Side-chain edits in a nanobody against a Roadblock/LAMTOR2 domain protein

A lone phenylalanine in a loop marks the site on this target, a Roadblock/LAMTOR2 domain-containing protein from Gammaproteobacteria. The site also takes in a strand, a helix and the C-terminal tail. All structures and changes in binding described here come from computation, not experiment.

Target sequence: MALSKQLTSDLHQLFIEYAENDYALDMISLATTDGFPVHHFSRLHDELDIETMAAAASTLYSVSNAVAKQILSKQFKITFIESEQGNIAFVSLKINDQDFVLSMSASNAMNIANLRLLINRLATKICTLDLPNIA

Starting nanobody: EVQLVESGGGLVQPGGSLRLSCAASGFTSDDYEDSWVRQAPGKGLEWVATISQDGSYIDYVDSVKGRFTISRDNAKKSLYLQMNSLRAEDTAVYYCARIVLGSIIEMYRGQGTLVTVSS

The predicted pose of the binder on its target:
Amino acid sequence: MALSKQLTSDLHQLFIEYAENDYALDMISLATTDGFPVHHFSRLHDELDIETMAAAASTLYSVSNAVAKQILSKQFKITFIESEQGNIAFVSLKINDQDFVLSMSASNAMNIANLRLLINRLATKICTLDLPNIA
Amino acid sequence: EVQLVESGGGLVQPGGSLRLSCAASGFTSDDYEDSWVRQAPGKGLEWVATISQDGSYIDYVDSVKGRFTISRDNAKKSLYLQMNSLRAEDTAVYYCARIVLGSIIEMYRGQGTLVTVSS
Repeated sequence: MALSKQLTSDLHQLFIEYAENDYALDMISLATTDGFPVHHFSRLHDELDIETMAAAASTLYSVSNAVAKQILSKQFKITFIESEQGNIAFVSLKINDQDFVLSMSASNAMNIANLRLLINRLATKICTLDLPNIA
Repeated sequence: EVQLVESGGGLVQPGGSLRLSCAASGFTSDDYEDSWVRQAPGKGLEWVATISQDGSYIDYVDSVKGRFTISRDNAKKSLYLQMNSLRAEDTAVYYCARIVLGSIIEMYRGQGTLVTVSS
């Protein structure tokens, strides 16, 4: 699925803005929930496989959602992976009536609470780039 | 049945002021952020300002900094945009938006209120 040229340009500027404001951020990725990459930013080495990352984000979203809703009878919100070198967060958001997974990775210089705040703020900004559902 | 209802738009001369209000009702989640977004004639949607649910985080697009103030009153379930020093380029339909941080982060908006800045 392709986003409009204007939306793609806005996403690029927004990802750069977030990365320039906090150097602990090392990766930002937007993908469809079925695993197709849409837009990304990375400070990591060029060996990052964007298609594999998008597929992994999609799988992680699906499993996290299933555990929360179908096994625990709870609403899913966010998934974290805590590693020895930093943390990764995953949230789902809607753009143009389609669902996406937003991923954000940061070094240990950023704690999980701040990563949660930043990914939610970025998701909020992304939602405001397109015409929303009428309440 | 969630609702967001904007009011306060109108015709104003350059340099003038308007205060937009947005009443929210029917939302069951207390995990959200609110924004004002606008759409000028023939253009796409532009984010204007965001405020967190507790008011601790506020941000503005550069073109309105120093002129616009976003605020909220949680007791009245209301969001406001004070617009000062208005310019012709501020002419747009202004939407109140609520981004609910649920299982799928999703934006809801009202019907919009028209602000026209013209002599």

Numbering runs sequentially along each chain and follows no antibody scheme. Each edit is made to the current lead, initially the starting nanobody, and is carried forward only where stated.

(1) Ile105Val, in CDR3, gives a predicted loss. Isoleucine rests against target Val91, Leu93 and Ala123, while its backbone hydrogen-bonds to Ser92 and Lys94 of the target strand. Valine keeps all of these except Val91, suggesting that the missing methyl group provides useful packing.

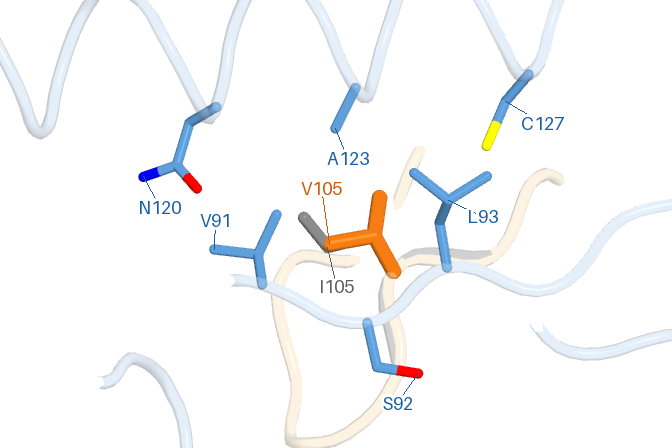
Ile105Val is shown near target Val91, Leu93 and Ala123, with the old side chain gray, the new one orange and target residues blue. The close-ups each come from a single predicted structure, whose polar contacts are dashed; only those that persist from model to model count as bonds in the text.

(2) With Gly102Leu in CDR3, the modelled interface deteriorates sharply. Glycine only grazes target Phe76 and Lys77, and the variant cannot be placed reliably. The loop may need glycine's small size or backbone freedom.

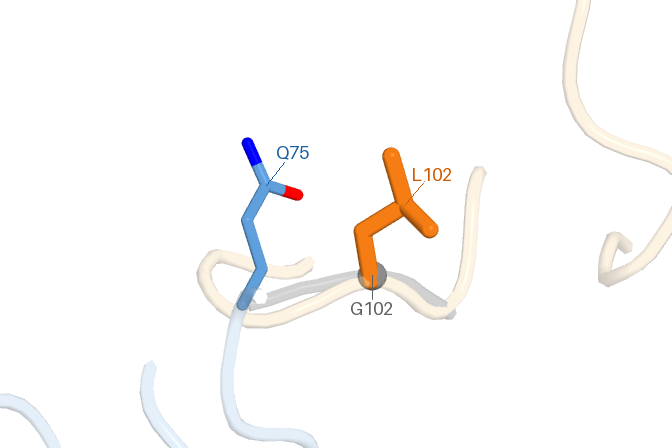
Gly102Leu is shown with target Gln75.

(3) Met107Arg, also in CDR3, scores below the current lead. Methionine lies against target Cys127, Thr128 and Pro132 and shares a backbone hydrogen bond with Asn133. Arginine keeps only Cys127, adding contact with target Leu131 and a hydrogen bond to the Asp130 backbone. Although binder Ile99 and Ile104 gain contacts, a bulky charged group probably suits this largely nonpolar patch poorly.

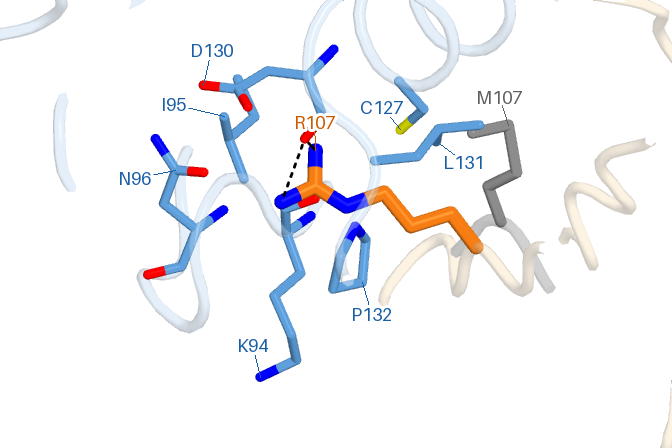
Met107Arg is shown with target Cys127, Asp130, Leu131 and Pro132.

(4) The CDR1 variant Asp31Ile is predicted to bind more weakly. A salt bridge to target Lys77 gives way to simple packing against that lysine. The charge pair appears to be worth more than this packing and a new hydrogen bond from the binder's Ser103 backbone to target Tyr61.

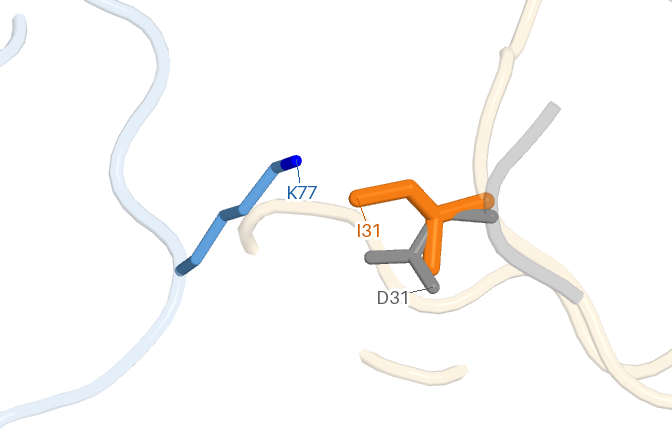
Asp31Ile is shown with target Lys77.

(5) Ile105Leu brings a large predicted loss. No dependable model of the complex emerges, so the fate of the contacts with target Val91, Leu93 and Ala123 is unknown. Because leucine matches isoleucine in size, the position of the branch probably matters.

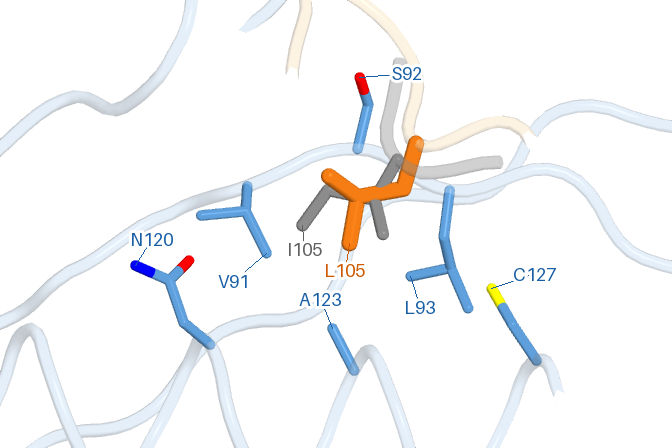
Ile105Leu is shown with target Val91, Leu93 and Ala123.

(6) Leu101Ser, in CDR3, scores below the current lead. Leucine leans on Asn120 of the target helix, whereas serine scarcely reaches it or Lys77. Binder Ile104 gains contact with target Asp99, but this apparently fails to offset the lost coverage of the helix.

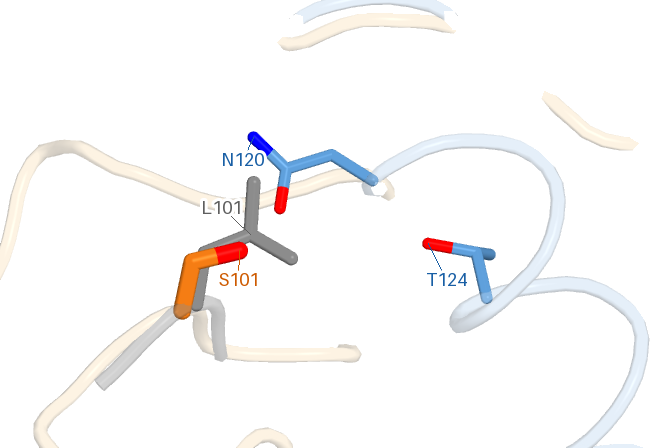
Leu101Ser is shown with target Asn120 and Thr124.

(7) The Met107His variant is predicted to bind far more weakly. Its placement is too uncertain to show what replaces methionine's contacts with target Cys127, Thr128 and Pro132. A rigid, polar ring may be hard to accommodate where the helix meets the tail.

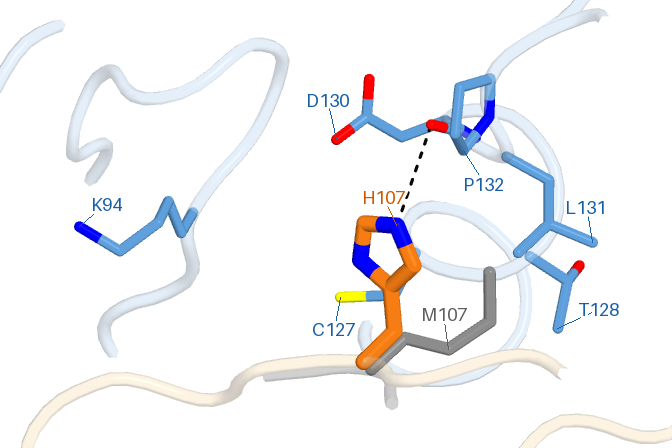
Met107His is shown with target Cys127, Thr128 and Pro132.

(8) With Glu33Tyr in CDR1, the modelled interface improves. Glutamate hydrogen-bonds to target Thr124, while tyrosine packs against both Thr124 and Arg121. An aromatic ring offers a broad surface to arginine and threonine, which plausibly outweighs the lost bond. This variant becomes the current lead.

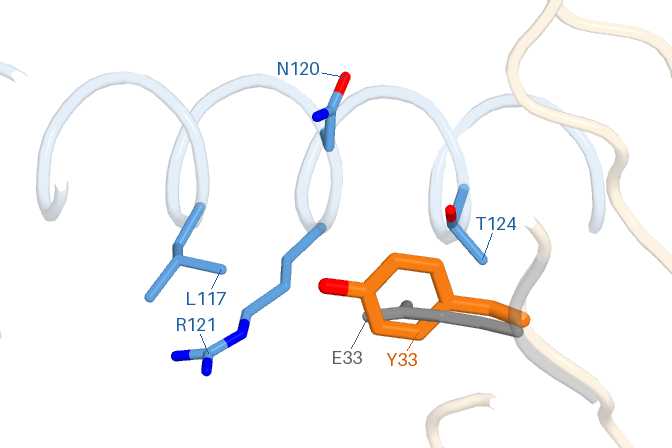
Glu33Tyr is shown with target Arg121 and Thr124.

(9) Met107Ala yields a predicted gain. In the current lead, methionine contacts target Cys127, Thr128 and Leu131; alanine only brushes Cys127, Leu131 and Pro132. However, binder Ala97 now meets target Leu131, and binder Ile99 meets target Thr128. A small side chain may let these neighbours settle closer, which bulky arginine and histidine would not allow. The edit is kept alongside Glu33Tyr.

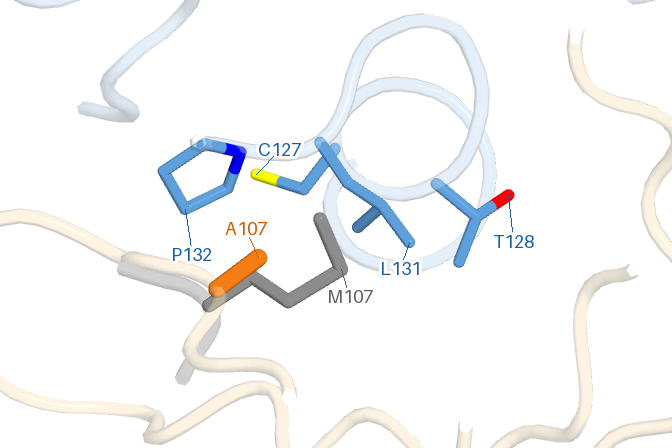
Met107Ala is shown with target Cys127, Thr128, Leu131 and Pro132.

(10) Leu101Phe scores about level with the current lead and is not kept. Phenylalanine covers target Asn120 as leucine does, and its backbone hydrogen-bonds to target Lys77. That lysine's salt bridge shifts from binder Asp31 to Asp30, while binder Tyr33 and Ile99 lose contact with target Arg121 and Cys127, respectively. These changes seem to cancel.

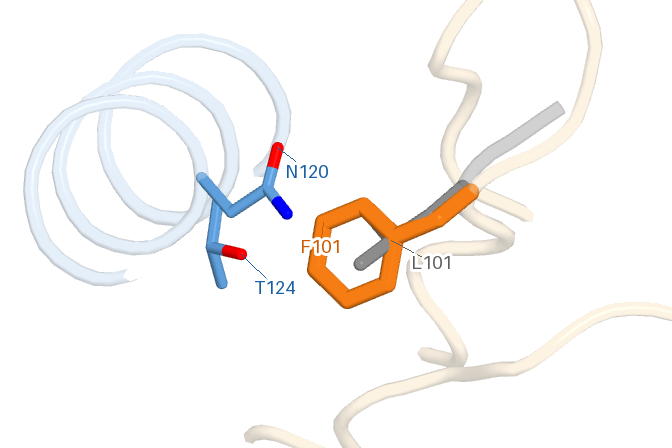
Leu101Phe is shown with target Asn120 and Thr124.

(11) The CDR3 variant Ser103Ala is predicted to bind more tightly. Both residues sit against target Phe76 and share a backbone hydrogen bond with it, so the contacts do not explain the gain. Shedding a hydroxyl beside a nonpolar ring is one possible reason. The edit joins the current lead.

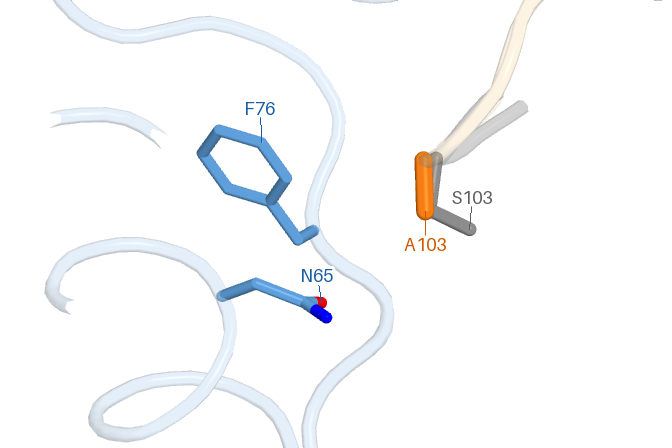
Ser103Ala is shown with target Asn65 and Phe76.

(12) Glu106Thr, in CDR3, leaves predicted binding essentially unchanged and is set aside. Glutamate lies along target Lys94 without forming a salt bridge. Threonine makes only glancing contact there, while binder Ile105 adds packing against target Ser92. The glutamate's charge appears to contribute little.

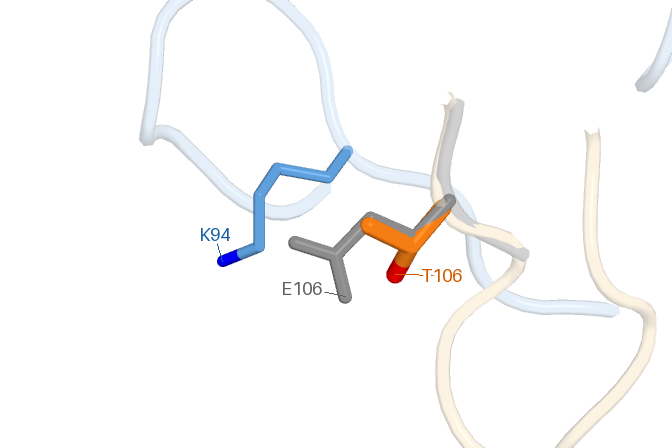
Glu106Thr is shown with target Lys94.

(13) A predicted loss follows Ile104Asn in CDR3. Isoleucine spans target Leu93, Lys94 and Asp99, whereas asparagine hydrogen-bonds to Ser92, Asp99 and the Leu93 backbone. Polar groups must give up water to form such bonds, which may explain why they fail to replace the packing.

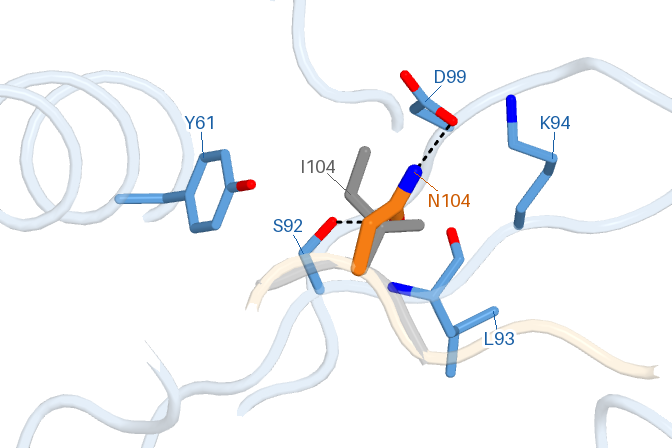
Ile104Asn is shown with target Ser92, Leu93, Lys94 and Asp99.

(14) Ile105Gln scores far below the current lead. Glutamine retains the backbone bonds to target Ser92 and Lys94 and the contact with Leu93, and adds a hydrogen bond to Asn120. Binder Arg109 also gains packing against target Pro132. Like valine, however, glutamine loses target Val91, and placing an amide among nonpolar side chains probably adds to the cost.

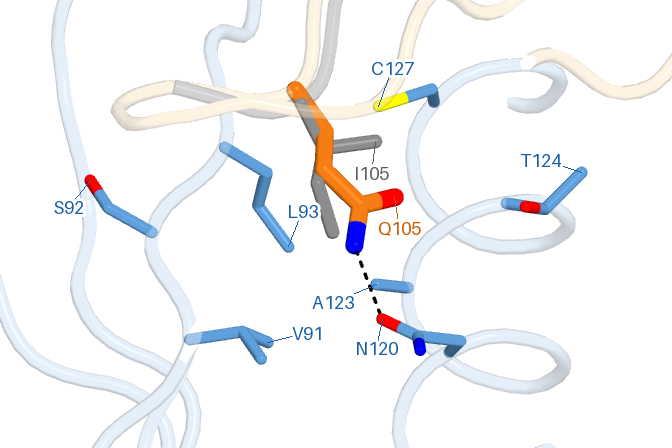
Ile105Gln is shown with target Val91, Leu93 and Asn120.

(15) With Ala97Met, at the base of CDR3, the modelled interface deteriorates. Alanine contacts target Leu131, while methionine meets Thr128 instead. Binder framework residues Val37 and Leu45 lose contact with target Leu131 and Asp130, respectively, and binder Arg109 loses its hydrogen bond to the target's Pro132 backbone. The longer side chain seems to displace the tail.

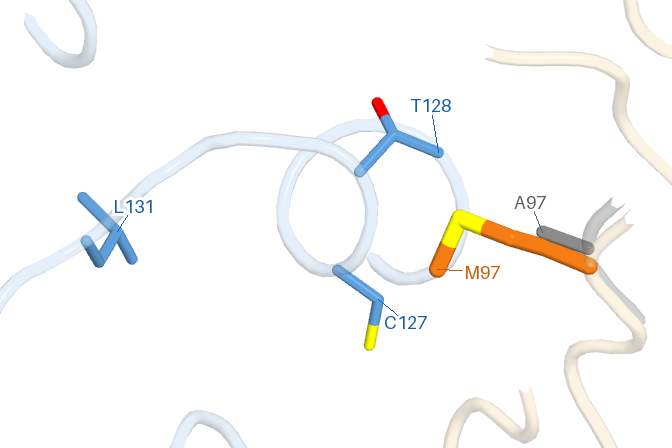
Ala97Met is shown with target Cys127, Thr128 and Leu131.

The best design overall is variant 11, Glu33Tyr/Ser103Ala/Met107Ala. It scores far above the starting nanobody, and its interface is predicted with confidence.

Final sequence: EVQLVESGGGLVQPGGSLRLSCAASGFTSDDYYDSWVRQAPGKGLEWVATISQDGSYIDYVDSVKGRFTISRDNAKKSLYLQMNSLRAEDTAVYYCARIVLGAIIEAYRGQGTLVTVSS

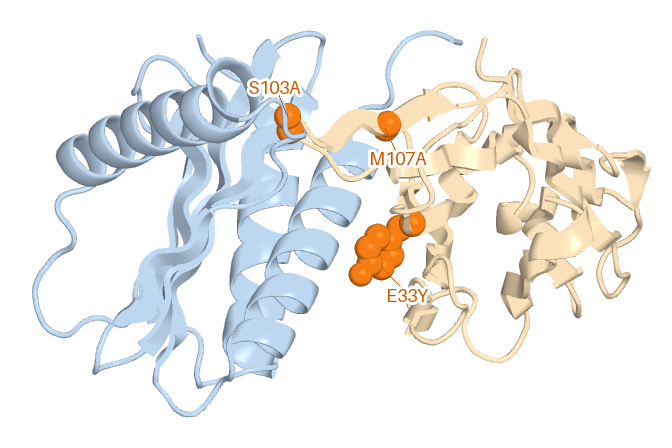
The final complex shows the target in pale blue and the binder in pale orange, with the Glu33Tyr/Ser103Ala/Met107Ala side chains as orange spheres.

Against this target, the predictions favor a CDR3 that pairs its backbone with the strand at Ser92 and Lys94 and supports that pairing with nonpolar packing. Binder position 105 prefers isoleucine over valine, leucine and glutamine, and position 104 prefers it over asparagine. Along the target helix, the models favor tyrosine at binder position 33 and a sizeable hydrophobic residue at 101. They also favor an acidic residue at binder position 31, facing target Lys77, while binder position 106 accepts glutamate or threonine.

Elsewhere on the binder, small residues do best in the predictions: glycine at 102, alanine at 103 against target Phe76, and alanine at 97 and 107, near where the target's tail meets the framework. The models argue against bulk at 97, 102 or 107, and against exchanging nonpolar packing at 104 or 105 for side-chain hydrogen bonds.